The target is a FeoA family protein from Nostocales: MFTPFSFTGCSLELLKPGEKGIIISCKTQDESIRKKLISMGITTGNSIILEQQFPSLIVKFNNISMTIDRQTARAIYVRVVDG

The starting binder is an antibody Fv, with a heavy chain (HC) and a light chain (LC): VH: QVQLQQSGADLVRPGASVKLSCTASGFTVTNYYIHWVKQRPEQGLEWIGRINLKNGDTKYAPKFQDKATLTADTSSNTAYLQLSSLTSEDTAVYYCGRLFEDGSWGQGTTLTVSS VL: DIVMTQSQKLMSTSVGDRVSITCKASQIIIFFVAWYQQKPGQSPKPLIYLASRRYTGVPDRFTGSGSGTDFTLTINNVQSDDLADYFCLQEFESPRTFGAGTKLELK

The site runs across several of the target's strands and out to the end of its sequence. The light chain covers a hydrophobic patch at target I22 and I24 and a neighboring stretch from T44 to N46. The heavy chain pairs with target K20, and both chains gather around the tail, V81, D82 and G83. Numbering is sequential along each chain, and residues without an HC or LC label belong to the target. Every structure and every change in binding described here is a prediction, and none has been measured.

The first mutant combines HC F100W with LC F31W and is far less likely to bind, by the model, than the starting design. HC F100, in CDR-H3, rests against V81, while LC F31, in CDR-L1, lies over I22, I24 and G45. With tryptophan at both positions, the model cannot place the antibody reliably. The larger rings may not fit, though either could be responsible.

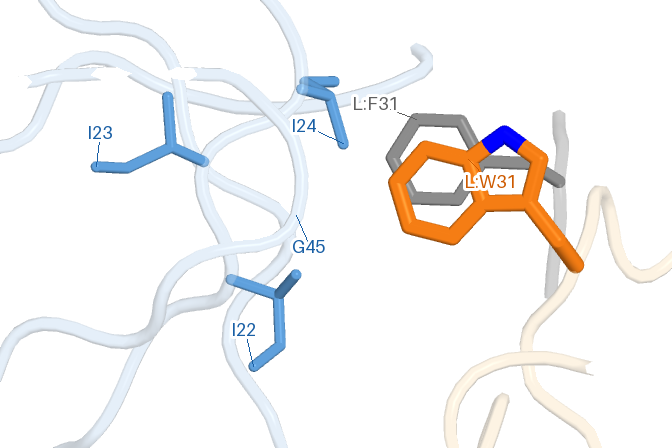
LC F31W near target I22, I23, I24 and G45, with the old side chain in gray, the new one in orange and target residues in blue. In every panel, a dashed line is a polar contact in that particular model; some don't hold up in repeat predictions, and the text doesn't count them.

Replacing three CDR-L1 residues, with LC Q27N, LC I30F and LC F31P, makes predicted binding much less likely. LC Q27 has no lasting contact to lose, but LC I30 sits on I24, next to LC F31 on the hydrophobic patch. No dependable complex emerges. Proline removes a ring and constrains the backbone just as its neighbor grows bulkier, so there are several plausible causes.

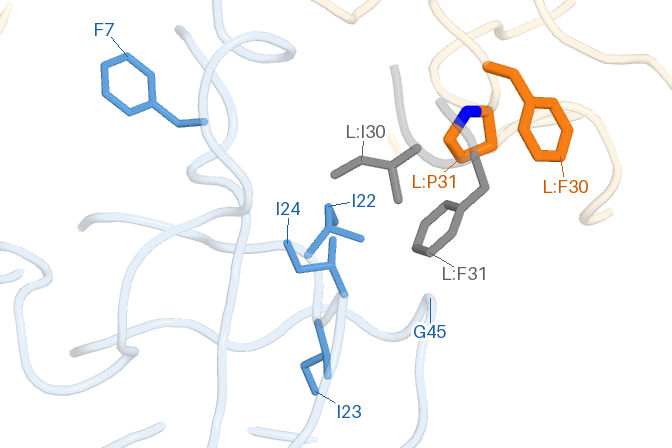
LC F31P and LC I30F, with target F7, I22, I23, I24 and G45.

With HC Y33F and HC N52R, the antibody is more likely to bind, by the model. HC Y33, in CDR-H1, lies against D82 and G83, and the phenylalanine reaches V81 as well. In CDR-H2, HC N52 makes no regular contact, whereas the longer arginine just grazes V81. Elsewhere, HC R50 settles against G83 and LC R53 gains a hydrogen bond to the G45 backbone. A closer fit around the tail may explain the gain, but the credit cannot be divided. Both replacements enter the running best.

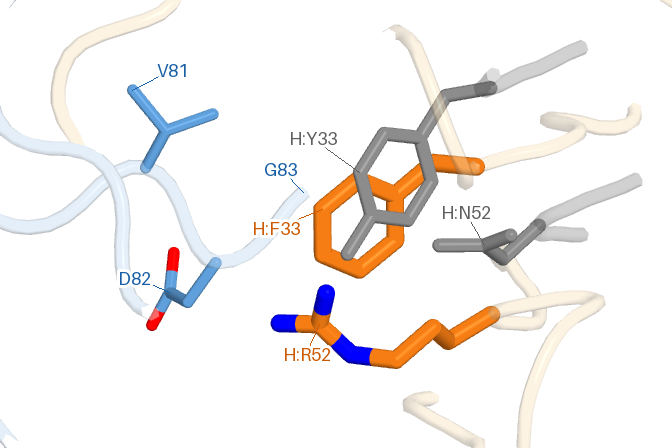
HC Y33F and HC N52R beside target V81, D82 and G83.

LC R96K, in CDR-L3, raises the predicted likelihood of binding. The arginine forms a salt bridge with D82 and a hydrogen bond to the G83 backbone, and the lysine keeps only the hydrogen bond. Losing a salt bridge hardly explains an improvement, although a slimmer positive side chain might sit more comfortably by the tail. The lysine is carried forward.

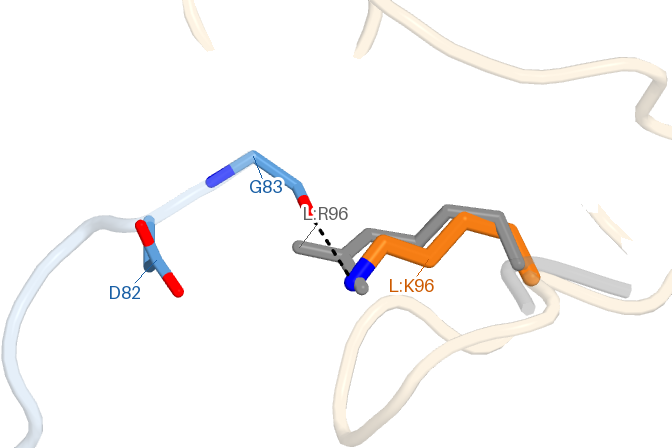
LC R96K next to target D82 and G83.

A mutant carrying HC F33Y, HC K54R and LC E93D is less likely to bind than the running best, by the model. Back as tyrosine, HC 33 holds D82 and G83 but loses V81. HC 54 stays clear of the target as either residue. LC D93 forms a salt bridge with R79 that the glutamate does not, yet the combination still falls short and is dropped.

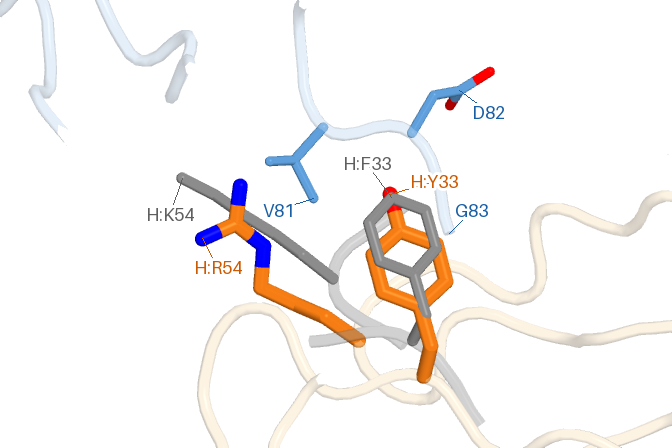
HC F33Y and HC K54R, shown with target V81, D82 and G83.

After the single replacement LC I30T, the model finds binding far less likely. Isoleucine packs against I24, while the smaller, more polar threonine makes no stable contact. LC F31 also loses I22, and LC R53 loses its hydrogen bond to the G45 backbone. LC I30 therefore seems both to cover hydrophobic surface and to help seat the rest of the light chain.

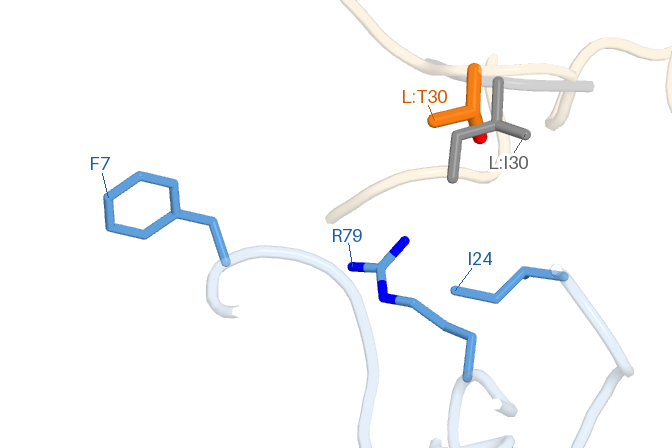
LC I30T with target F7, I24 and R79.

Pairing HC F33Y with LC F31V gives a mutant that is much less likely to bind, by the model. The original rings cover the tail and the I22, I24 and G45 surface, respectively, but the mutant has no trustworthy docked position. Valine may be too short to span what LC F31 covers. That is only a suspicion, since LC F31 is not changed alone.

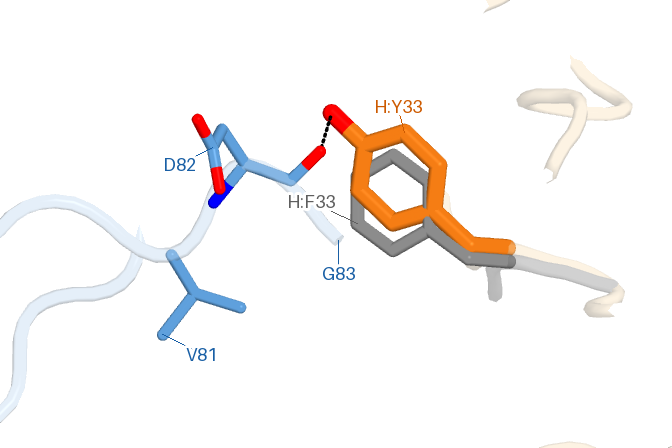
HC F33Y against target V81, D82 and G83.

On its own, LC E93D leaves the antibody about as likely to bind as before, by the model. Neither acid at this CDR-L3 position keeps a contact with the target, so the salt bridge to R79 seen earlier evidently depends on context. The running best retains glutamate.

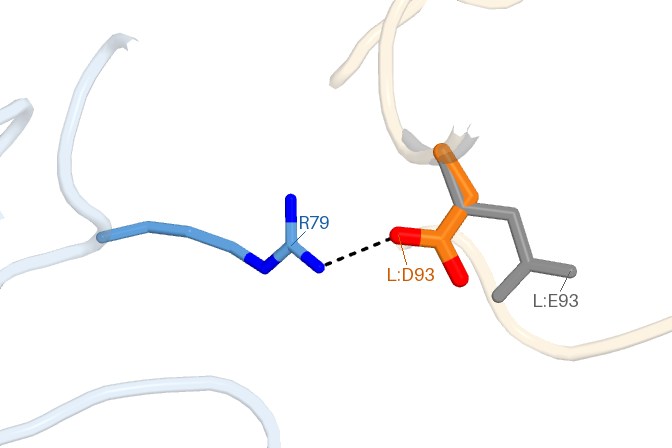
LC E93D and target R79.

Together, HC Y32L, HC F33Y and LC E93D lower the predicted chance of binding. HC 32 is out of contact before and after, HC 33 gives up V81, and LC D93 again pairs with R79. HC R50 and LC K96 both lose their hold on G83. A looser grip on the tail may outweigh the new salt bridge and the relief of moving HC D57 away from the like-charged D82.

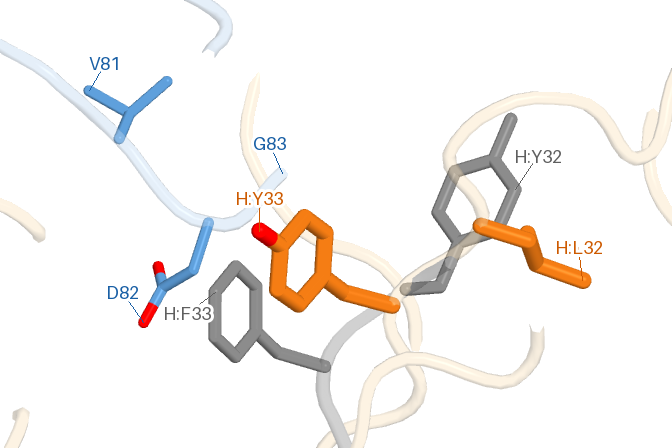
HC F33Y and HC Y32L near target V81, D82 and G83.

LC F32E is far less likely to bind, by the model. The phenylalanine, in CDR-L1, stretches across I22, I24 and R79. Glutamate still touches R79 and forms a salt bridge with it, but leaves both isoleucines, while HC N31 picks up a hydrogen bond to the G18 backbone. These polar gains appear to be poor compensation for taking a ring off the hydrophobic patch and putting a charge beside it.

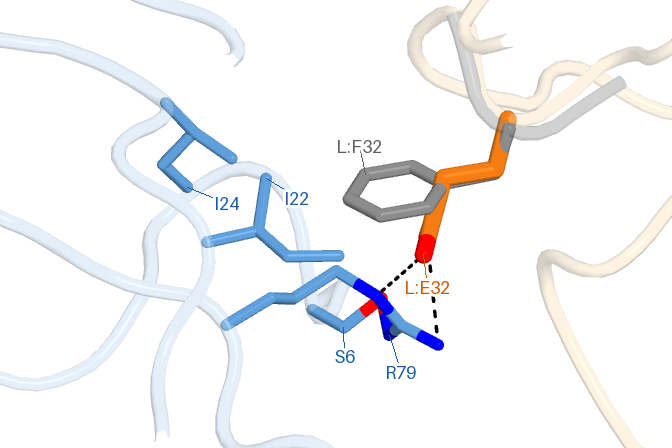
LC F32E among target S6, I22, I24 and R79.

The model rates binding as less likely with HC F33Y and LC Y55H. LC 55, in CDR-L2, has no persistent contact in either form, and HC 33 goes from touching V81, D82 and G83 to touching D82 alone. HC H35 and HC R50 shift from G83 onto D82, with HC H35 taking over the backbone hydrogen bond there from HC R50. HC R52 also bonds to the G18 backbone. With gains and losses so mixed, the contacts give no clear cause.

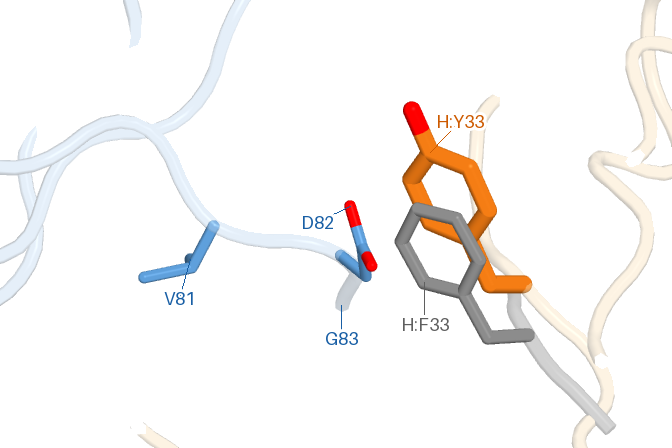
HC F33Y alongside target V81, D82 and G83.

HC R52M makes the antibody less likely to bind, by the model. In the running best, the arginine only brushes V81 and D82. Methionine loses even that, and HC F33 slips off V81. A positive charge near the acidic tail may be useful without a firm contact, and the arginine may also help position the nearby ring.

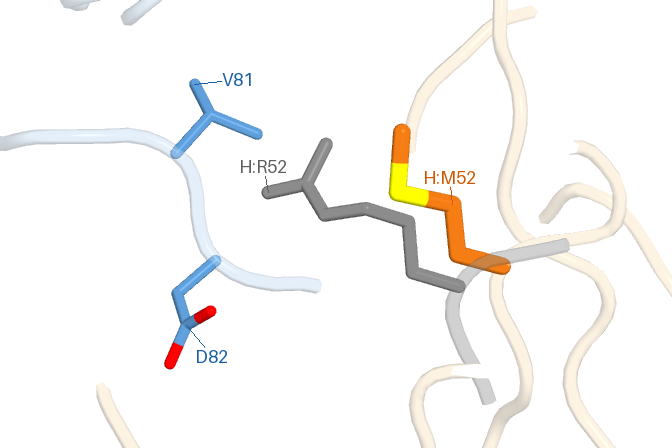
HC R52M with target V81 and D82.

Predicted binding becomes far less likely with HC F33L. Leucine keeps D82 and G83 but misses V81. HC H35 and HC R50 both come away from G83, and HC R50 loses its hydrogen bond to the D82 backbone. Tyrosine also misses V81 in mutants that fare less badly, so that contact is unlikely to be the whole story. A flat aromatic ring probably supports the tail better than a branched side chain.

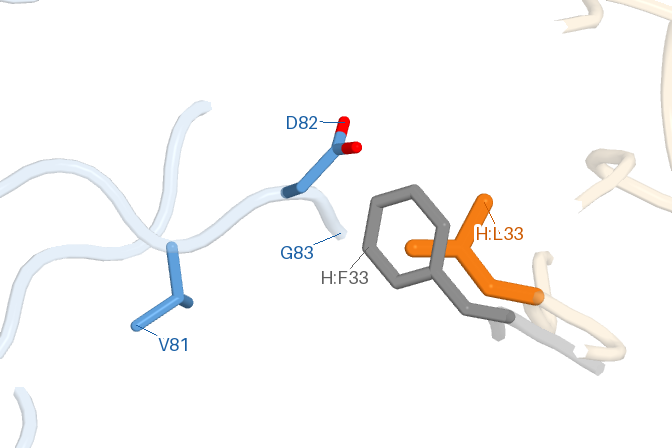
HC F33L beside target V81, D82 and G83.

The mutant with HC H35D and LC K96Y is much less likely to bind, by the model. Both original residues meet G83, HC H35 by packing and LC K96 through a backbone hydrogen bond. With both replaced, the predicted complex becomes too uncertain to read. Adding an acid and removing a positive charge could repel the acidic tail, and the tyrosine could crowd it.

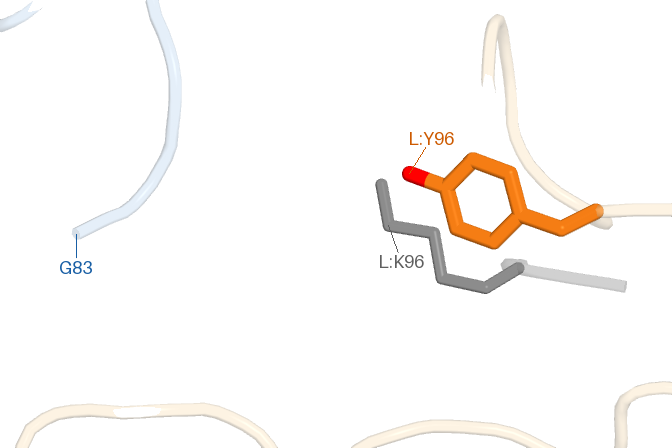
LC K96Y next to target G83.

For LC R53N, the model puts the likelihood of binding below that of the running best. This CDR-L2 arginine lies along G45 and hydrogen bonds to N46 and to the backbones of T44 and G45. Asparagine maintains none of these contacts. It can donate hydrogen bonds too, so its shortcoming is probably reach.

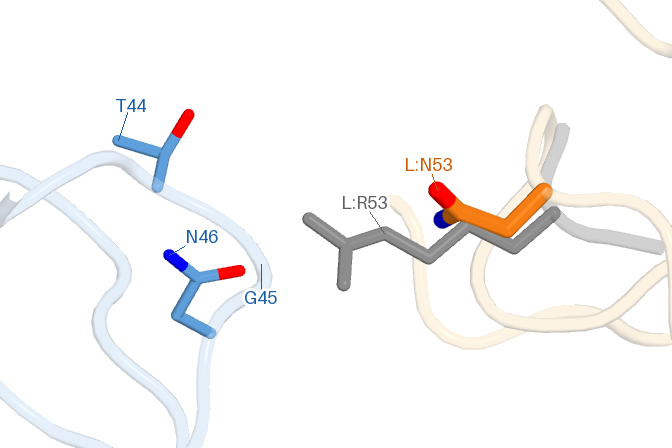
LC R53N facing target T44, G45 and N46.

Combining HC Y32L, HC F33Y and HC G103A produces a mutant that is more likely to bind, by the model. Neither HC 32 nor HC 103, in CDR-H3, has a regular contact before or after, and HC 33 again loses V81. The antibody shifts on the target, however. HC H35 and HC R50 move from G83 to D82, and HC H35 replaces HC R50 in bonding to the D82 backbone. A similar rearrangement accompanied an earlier decline, so it does not explain the gain by itself. The same two CDR-H1 replacements also fell short alongside LC E93D, which hints that HC A103 acts indirectly, perhaps by stiffening its loop, though it is never tested alone. All three join the running best.

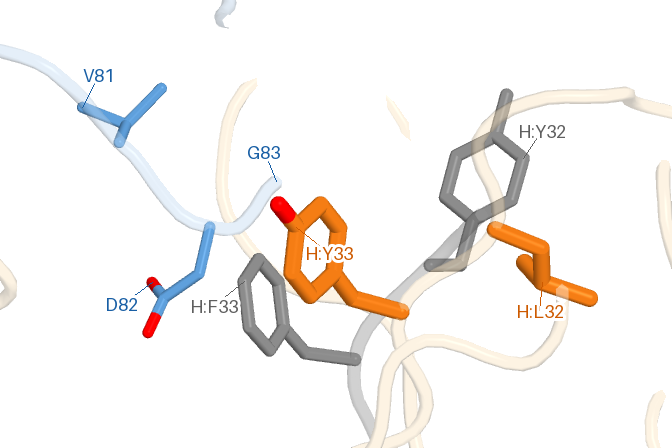
HC F33Y and HC Y32L, shown with target V81, D82 and G83.

With HC E101D and LC R53N, binding is far less likely, by the model. In CDR-H3, the shorter aspartate preserves the glutamate's salt bridge to K20 and hydrogen bond to S47. LC N53 again loses the contacts from T44 to N46, while HC Y33 leaves G83 and HC R52 loses its bond to the G18 backbone. The drop exceeds that for LC R53N alone, so the shorter acid may strain the fit, but the running best has also changed in between.

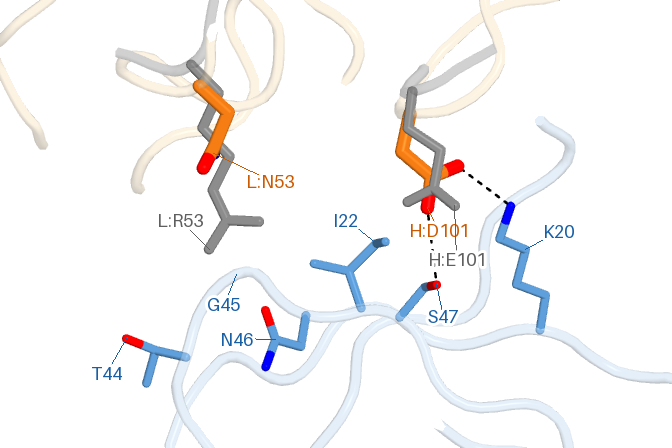
HC E101D and LC R53N with target K20, I22, T44, G45, N46 and S47.

The best design overall carries HC Y32L, HC N52R, HC G103A and LC R96K, with HC 33 back at its original tyrosine: VH: QVQLQQSGADLVRPGASVKLSCTASGFTVTNLYIHWVKQRPEQGLEWIGRIRLKNGDTKYAPKFQDKATLTADTSSNTAYLQLSSLTSEDTAVYYCGRLFEDASWGQGTTLTVSS VL: DIVMTQSQKLMSTSVGDRVSITCKASQIIIFFVAWYQQKPGQSPKPLIYLASRRYTGVPDRFTGSGSGTDFTLTINNVQSDDLADYFCLQEFESPKTFGAGTKLELK

By the model, it is far more likely to bind than the starting design, and its interface is predicted with confidence.

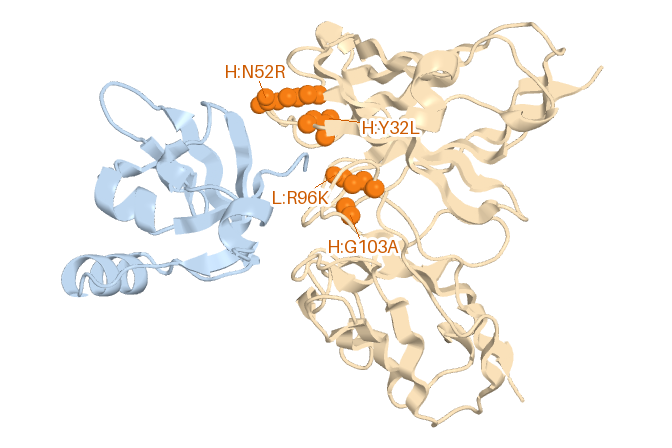
The whole final complex, with the target in pale blue, the binder in pale orange and the side chains that differ from the start as orange spheres.

The predictions favor a binder that covers I22 and I24 with hydrophobic side chains, here LC I30, LC F31 and LC F32, supported by LC L50 and by LC F92 against T8 and R79. They favor a long hydrogen bond donor, LC R53, for T44 to N46, and the best design keeps an acid, HC E101, facing K20 and S47. Around the tail they favor aromatic rings and positive charge. HC F100 and HC Y33 provide the packing, with phenylalanine also workable at HC 33. HC H35 bonds to the D82 backbone, HC R50 and LC K96 both form salt bridges with D82 in the final complex, and HC R52 reaches the G18 backbone.

The clearest things to avoid are polar or charged residues on the isoleucine patch, a shorter side chain at LC 53, leucine in place of the ring at HC 33, and the loss of arginine at HC 52. Changing LC F31, or making the tail's surroundings more acidic, also looks risky, though that evidence comes only from combined replacements. No mutant that adds a salt bridge to R79 comes out ahead, and the predictions favor keeping the hydrophobic packing beside it.